The target is a bacterial DUF2283 domain-containing protein. Its site is a set of strands and adjoining loops, where hydrophobic side chains lie among charged ones. The binder is a helical minibinder of 91 residues.

Target sequence: MIYDHEANIICLEVAKGKIHNAKEFGNFIIHISKAGKPILIEILDGSKFIGQMDKVKKIKKFSEEIATAS

Starting binder: SREAELRQARKEARQFAKRFQNLAMMLARGSEDGFDAFADMVNQAMGVLRRLGRGDYAARLDEIMRAVEAGRMSILEGARRAHEAMSEVLQ

Predicted structure:
Amino acid sequence: MIYDHEANIICLEVAKGKIHNAKEFGNFIIHISKAGKPILIEILDGSKFIGQMDKVKKIKKFSEEIATAS
Amino acid sequence: SREAELRQARKEARQFAKRFQNLAMMLARGSEDGFDAFADMVNQAMGVLRRLGRGDYAARLDEIMRAVEAGRMSILEGARRAHEAMSEVLQ
Repeated sequence: MIYDHEANIICLEVAKGKIHNAKEFGNFIIHISKAGKPILIEILDGSKFIGQMDKVKKIKKFSEEIATAS
Repeated sequence: SREAELRQARKEARQFAKRFQNLAMMLARGSEDGFDAFADMVNQAMGVLRRLGRGDYAARLDEIMRAVEAGRMSILEGARRAHEAMSEVLQ
């Protein structure tokens, strides 16, 4: 997990792989592979989520749900 | 207020600078396709640049996007140049 203070973005690389497209859901931008696997997650206005980011597994699971939803 | 709107646009510009940098990083790791995501980011960033009164940089991003679409420039190079343009506006 990397937090960019200047942009206020949390960057989570949750898997290795090639990105294909991205899905946006609220503050979340989820870059996914062709197979629908989340690769990189960007969380805008990340400072409001830092206290809630102690469980990376939950965020990865949520991102997998968003990646397959449409 | 007008001042709050400009602060919001500058915040969004900082976000786009980082997002283009992240896209370039991921594309450099071997991604082959992502033009729709790149083009969506460019179009949104152009709107932010116009709100900042930087239509000159918005035109520069449009030119980059057209070069990528035409195959004159890779998506990776387009993302790098878009990051540079956003960074110059923020200096």

All structures and binding effects here are computed, and none is measured. Initially, the binder meets the target through helix 1 and the loop after it. Each variant makes its swaps in the working design, the best binder so far, and is compared with it.

## Variant 1: R19A/G34M

Binder R19, in helix 1, forms a salt bridge with target E24 and lies against target I29, while loop residue G34 grazes target H20. The predicted effect of R19A/G34M on binding is strongly negative. No reliable complex emerges. Alanine offers neither arginine's charge nor its reach, though methionine may also strain the loop.

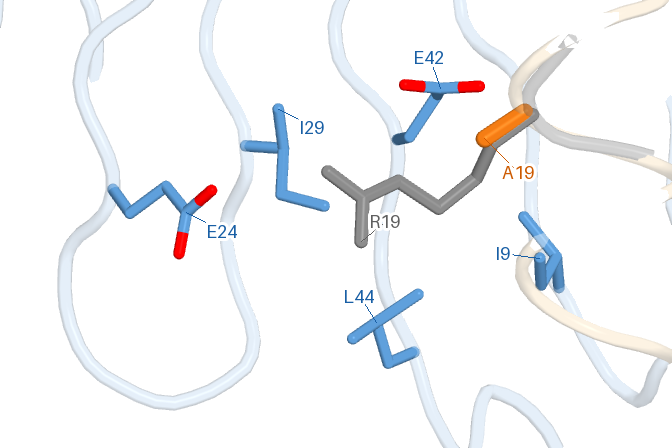
Binder R19A overlaid on the earlier pose near target E24, I29 and E42, with the old side chain gray, the new one orange and target residues blue. Throughout, dashed lines are the polar contacts of just the one model drawn; the discussion ignores those that don't recur across predictions.

## Variant 2: M26Y/S31L

M26, in the binder's first helix, rests on target I19, I39 and L40. In the loop, S31 hydrogen-bonds to the backbone of target I19. With M26Y/S31L, predicted binding falls far below the working design's, and the binder's placement becomes uncertain. A rigid ring may fit this greasy patch less well than flexible methionine, and leucine cannot make serine's hydrogen bond.

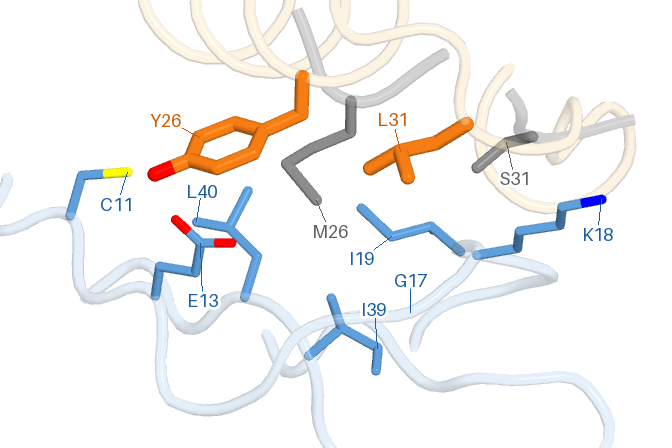
Binder M26Y/S31L near target I19, I39 and L40.

## Variant 3: Q15F/E32D

Here we examine Q15F/E32D. Binder Q15, in helix 1, leans on target I9 and hydrogen-bonds to target D45; loop residue E32 only brushes target K18. Modelled binding is greatly diminished, with no dependable arrangement of the chains. Phenylalanine's bulk and lack of a hydrogen-bond donor are plausible causes, though the shortened loop residue could contribute.

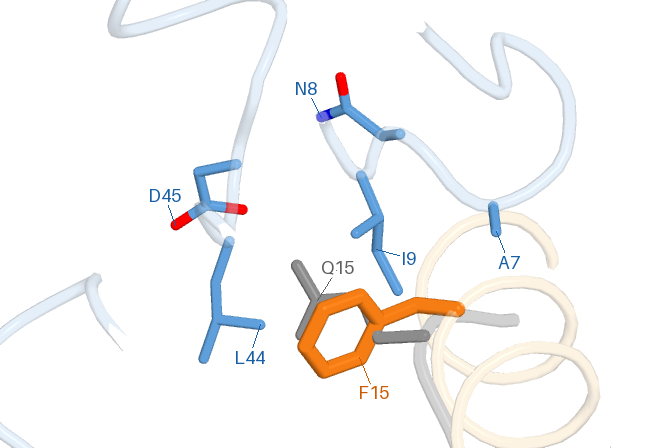
Binder Q15F beside target I9, L44 and D45.

## Variant 4: R29S/D33I

Binder R29, late in helix 1, pairs with target E13, and loop residue D33 skims target I19 and H20. The R29S/D33I variant will presumably bind much more weakly than the working design.

The binder shifts. Its S29 just reaches target K16, and its I33 settles on target I19. Binder R19 trades target E24 for E42, binder N22 moves from packing against E42 to C11, and binder Q15 gives up its bond to D45 and meets L44. The new hydrophobic contacts apparently fail to repay the polar ones lost.

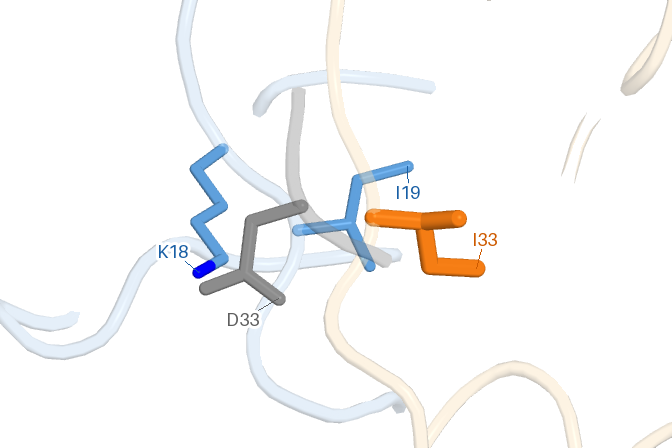
Binder D33I near target K18 and I19, with the old binder overlaid on the new pose.

## Variant 5: L27W/S31D

Binder L27, in helix 1, sits against target I19, whose backbone bonds to binder S31. We can annotate L27W/S31D as affinity-enhancing in the prediction, and both swaps enter the working design.

W27 keeps the I19 contact, while D31 lightly touches target K18. Binder D33 gains a hydrogen bond to target H20 and binder A37 meets target N21, although binder Q15 loses its bond to target D45. A better seated loop may explain the gain, but neither swap can be credited alone.

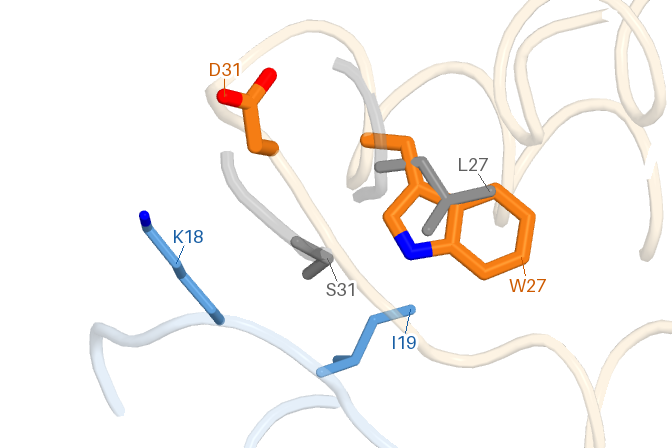
Binder L27W/S31D next to target K18 and I19.

## Variant 6: A37P/G78A

Binder A37, in the loop, lies on target N21; G78, in helix 4, has no lasting contact with the target. The computed effect of A37P/G78A on binding is positive, so both swaps are carried forward.

P37 stays on N21, and A78 remains off the interface. Binder F35 now nestles against target I19 and H20, and the backbone of binder G34 bonds to H20, while a bond from binder Q44 to target E24 disappears. Proline may stiffen the loop in a useful shape, and alanine may steady its helix.

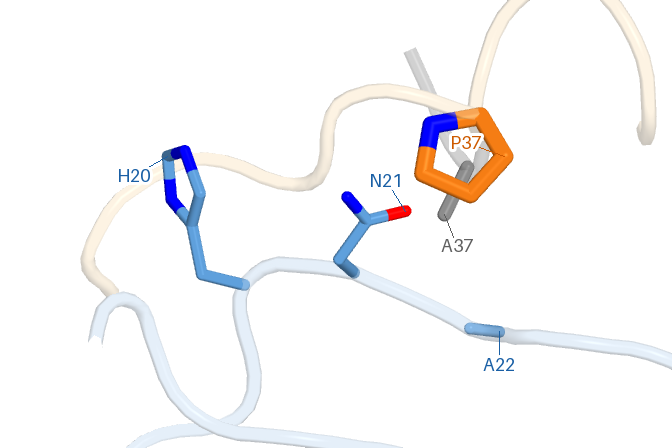
Binder A37P beside target H20, N21 and A22.

## Variant 7: K18E/R29P

In helix 1, binder K18 lies across target D4, A7 and I9, forming a salt bridge with D4. Binder R29 pairs with target E13, close to the like charge of target K16. K18E/R29P sends predicted binding sharply down, leaving no trustworthy pose. Glutamate would face an acid of its own charge, and proline both removes a salt bridge and tends to break helices.

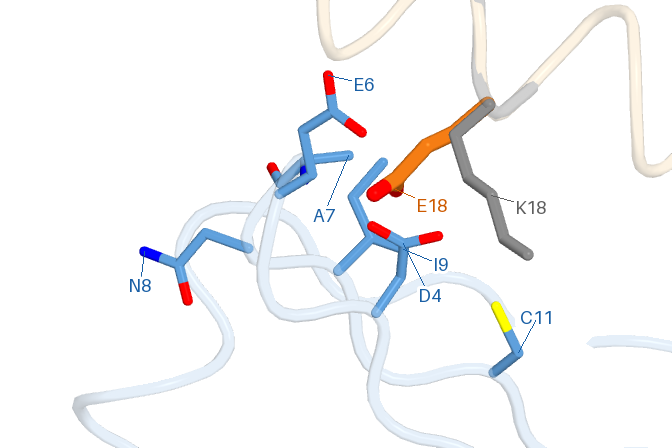
Binder K18E overlaid on the earlier pose near target D4, A7 and I9.

## Variant 8: D31W/G34D

Next comes D31W/G34D, in the binder's loop. D31 grazes target K18, and G34 bonds through its backbone to target H20. Expected binding is severely diminished, and the chains find no convincing fit. Tryptophan may crowd the loop, or the turn may need backbone angles that come easily only to glycine.

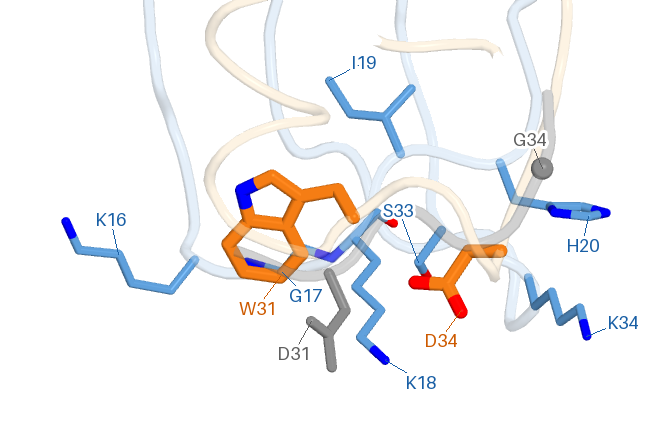
Binder D31W/G34D overlaid on the earlier pose near target K18, I19 and H20.

## Variant 9: K18H/F35L

Binder K18 holds its salt bridge to target D4, while loop residue F35 spreads over target I19, H20, N21, A22 and H31. The K18H/F35L variant is expected to bind far more weakly than the working design. Its position on the target is unresolved. Histidine is shorter than lysine and mostly uncharged, and leucine probably covers less of the patch than a phenyl ring.

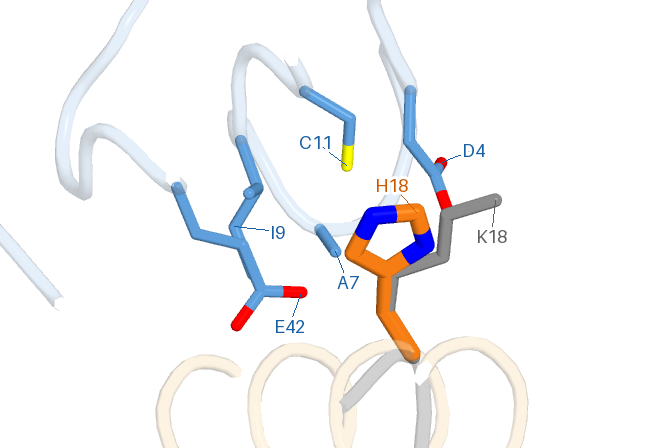
Binder K18H near target D4, A7 and I9.

## Variant 10: K11W/M26Q

In helix 1, binder K11 forms a salt bridge with target D45, and binder M26 now rests on target E13 and I19. The prediction marks K11W/M26Q as strongly affinity-reducing, with no credible docking. Tryptophan cancels a charge pair and glutamine puts a polar amide beside an isoleucine; either could be responsible.

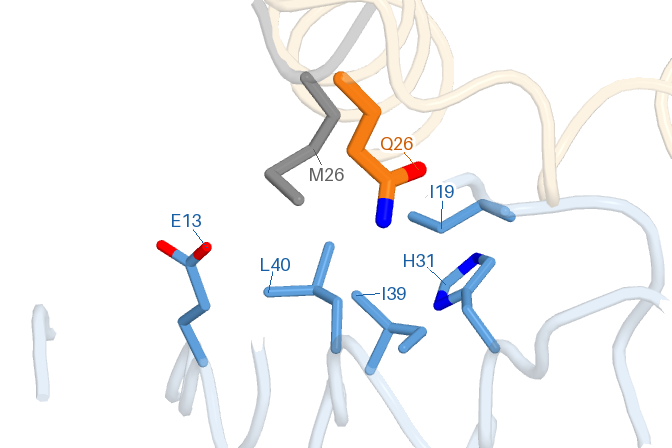
Binder M26Q overlaid on the earlier pose near target E13, I19 and I39.

## Variant 11: K18L/D31Y

Binder K18 contacts target D4, A7 and I9, and binder D31 brushes the target's own K18. The modelled effect of K18L/D31Y on binding is heavily negative. No well-defined complex forms. Leucine could mimic lysine's hydrocarbon stem but cannot pair with D4, and tyrosine again brings bulk to binder position 31.

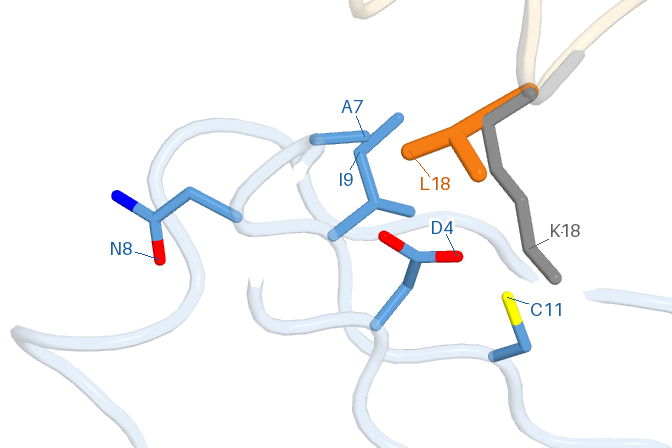
Binder K18L overlaid on the earlier pose beside target D4, A7 and I9.

## Variant 12: K11Y/D31I

Binder K11 pairs with target D45, while binder D31 makes only glancing contact with target K18. With K11Y/D31I, computed binding is far down on the working design, and the pose is in doubt. Tyrosine gives up the positive charge, and branched isoleucine may suit the loop poorly.

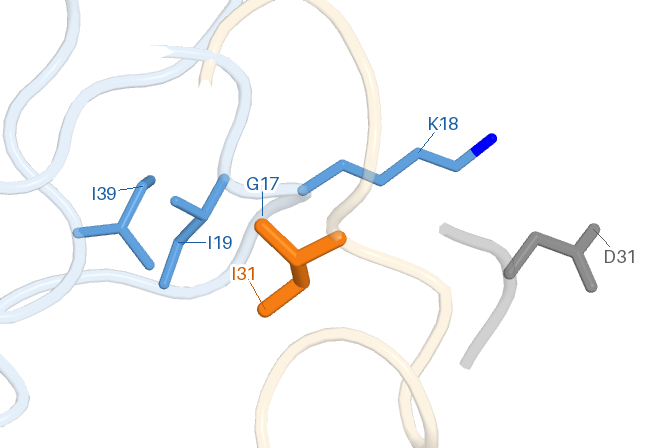
Binder D31I overlaid on the earlier pose near target G17, K18 and I19.

## Variant 13: F35P/D36E

Consider F35P/D36E. Binder F35 covers target I19 through A22 and H31. Its loop neighbor D36 hydrogen-bonds to target H20, including a link from backbone to backbone. Predicted binding is diminished.

Neither new residue keeps a stable hold on the target. The backbones of binder D33 and G34 also release H20, and binder R14 leaves target E6. The loop seems to work as a unit, so changing these two positions loosens their neighbors.

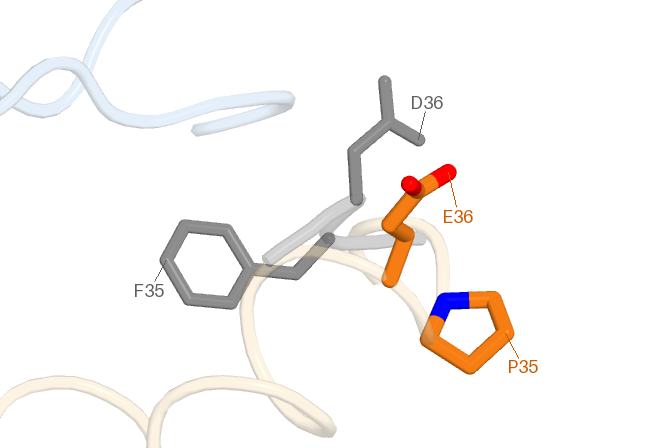
Binder F35P/D36E with the old binder overlaid on the new pose and no target residue near enough to draw.

## Variant 14: Q15F/D33G

Binder Q15 lies on target I9. Binder D33 makes a backbone hydrogen bond to target H20 and a salt bridge with target K34. Q15F/D33G will presumably bind much more weakly than the working design, and it yields no reliable pose. Glycine removes the charge and may slacken the loop. Q15F has now fared badly with different partners, which casts suspicion on it without isolating it.

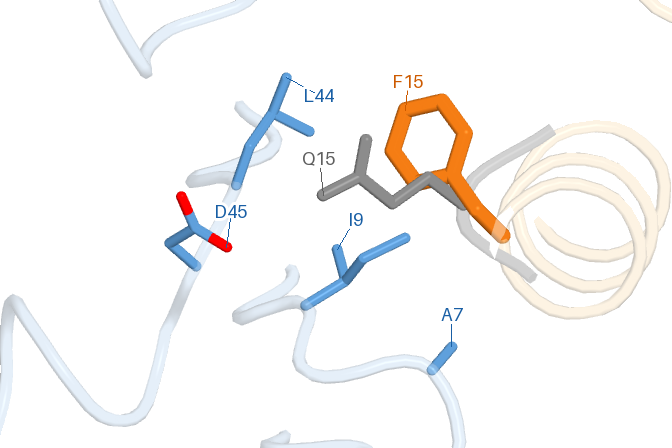
Binder Q15F near target A7, I9 and D45.

## Variant 15: D33T/D36L

Both of these binder aspartates bond to target H20, and D33 also pairs with target K34. D33T/D36L is classed as strongly affinity-reducing by the prediction.

T33 only skims target K18, I19 and H20, L36 has no persistent contact, and binder F35 slips off target H31. The aspartates probably provide polar anchors that also position the ring between them.

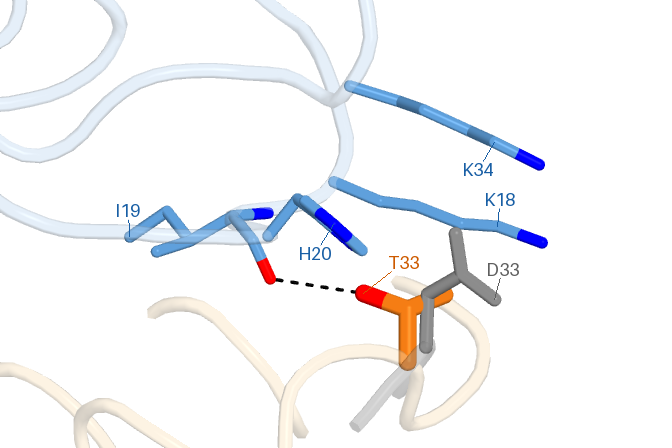
Binder D33T near target K18, I19, H20 and K34.

## Variant 16: R19V/F35M

Binder R19 now bridges to target E24 and E42 while lying against I29 and E42. Binder F35 occupies its patch around target H20. The expected effect of R19V/F35M on binding is strongly negative, with no secure placement of the binder. Valine cannot pair with the acids, and methionine, though hydrophobic, lacks phenylalanine's flat face.

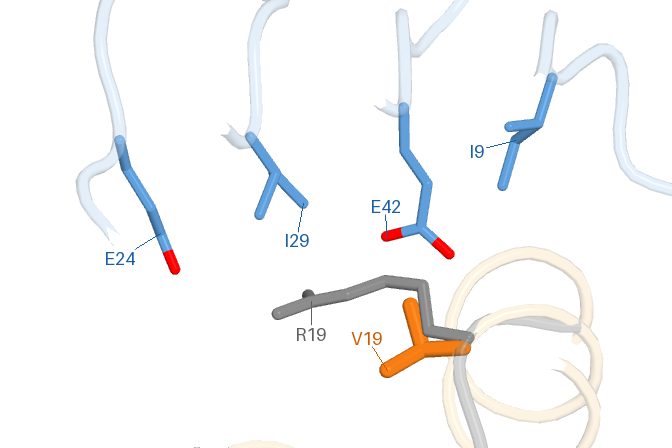
Binder R19V overlaid on the earlier pose near target E24, I29 and E42.

## Variant 17: K18R/N22Y

Binder K18 pairs with target D4, and N22, a helical turn later, hydrogen-bonds to target E42. K18R/N22Y takes predicted binding far below the working design's. The complex is poorly determined. Arginine preserves the charge, so the trouble may be shape: its broader tip, the much larger tyrosine, or both.

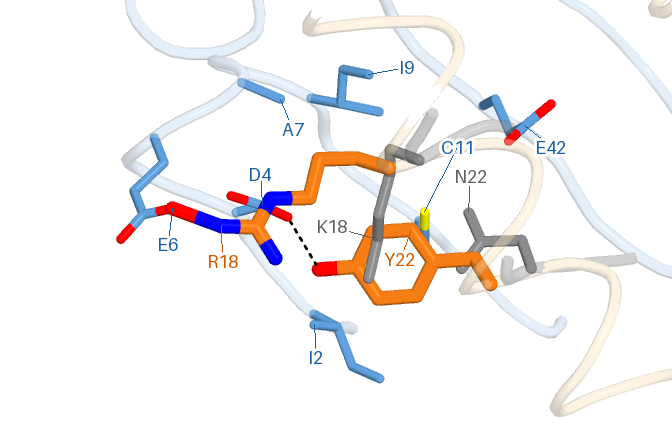
Binder K18R/N22Y near target D4, I9, C11 and E42.

## Variant 18: D31G/N43D

Here the swaps are D31G/N43D. Binder D31 grazes target K18, and binder N43, in helix 2, has no regular contact with the target. Modelled binding is enhanced, and both swaps join the working design.

G31 still just touches target K18, and D43 stays off the interface. However, binder L23 now rests on target I19, and binder W27 hydrogen-bonds to that residue's backbone. Glycine may let the end of helix 1 settle closer, though an indirect contribution from D43 cannot be excluded.

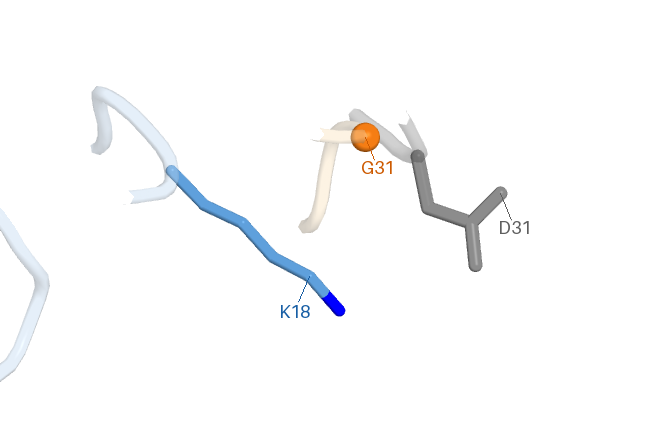
Binder D31G beside target K18.

## Variant 19: K11R/R19I

Binder K11 pairs with target D45, while binder R19 lies on target I29 and pairs with target E42. K11R/R19I is annotated as sharply affinity-reducing in the computation, and no believable pose remains. Isoleucine, like alanine and valine before it, leaves the nearby acids without a partner. K11R keeps its charge, but its separate effect is unknown.

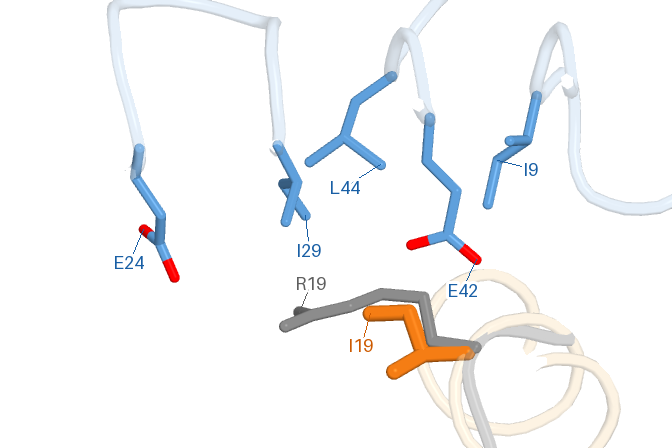
Binder R19I overlaid on the earlier pose near target E24, I29 and E42.

## What this target wants

The best design overall is variant 18, which carries L27W/D31G/A37P/N43D/G78A accumulated along the way, with position 31 passing from serine through aspartate to glycine. It is predicted to bind far better than the starting design, and its modelled interface is well defined.

Final binder: SREAELRQARKEARQFAKRFQNLAMMWARGGEDGFDPFADMVDQAMGVLRRLGRGDYAARLDEIMRAVEAGRMSILEAARRAHEAMSEVLQ

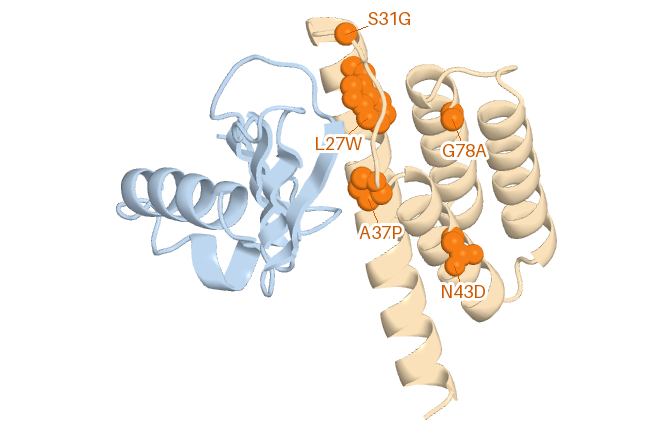
The final complex, with the target pale blue, the binder pale orange and side chains that differ from the start as orange spheres.

The predictions favor long, positive side chains along binder helix 1: K11 for target D45, K18 for D4, R19 for E42 and R29 for E13. Among them, the modest amides of binder Q15 and N22 hydrogen-bond to target D45 and E42. Target I19 draws hydrophobic cover from binder L23, M26 and F35, and its backbone accepts a bond from binder W27.

In the binder's loop, the predictions favor a small residue at 31, aspartates at 33 and 36, and glycine at 34, an arrangement that grips target H20. They also favor phenylalanine at 35 and proline at 37, against target N21.

Since swaps always come in pairs, the cautions are inferences. The predictions argue against removing the helix's positive charges, putting aromatic rings at binder positions 11, 15, 22 or 26, placing large hydrophobic residues at 31, or disturbing residues 33 through 36. Even lysine-to-arginine swaps appear only in variants with much weaker predicted binding, so matching charge alone should not be assumed sufficient.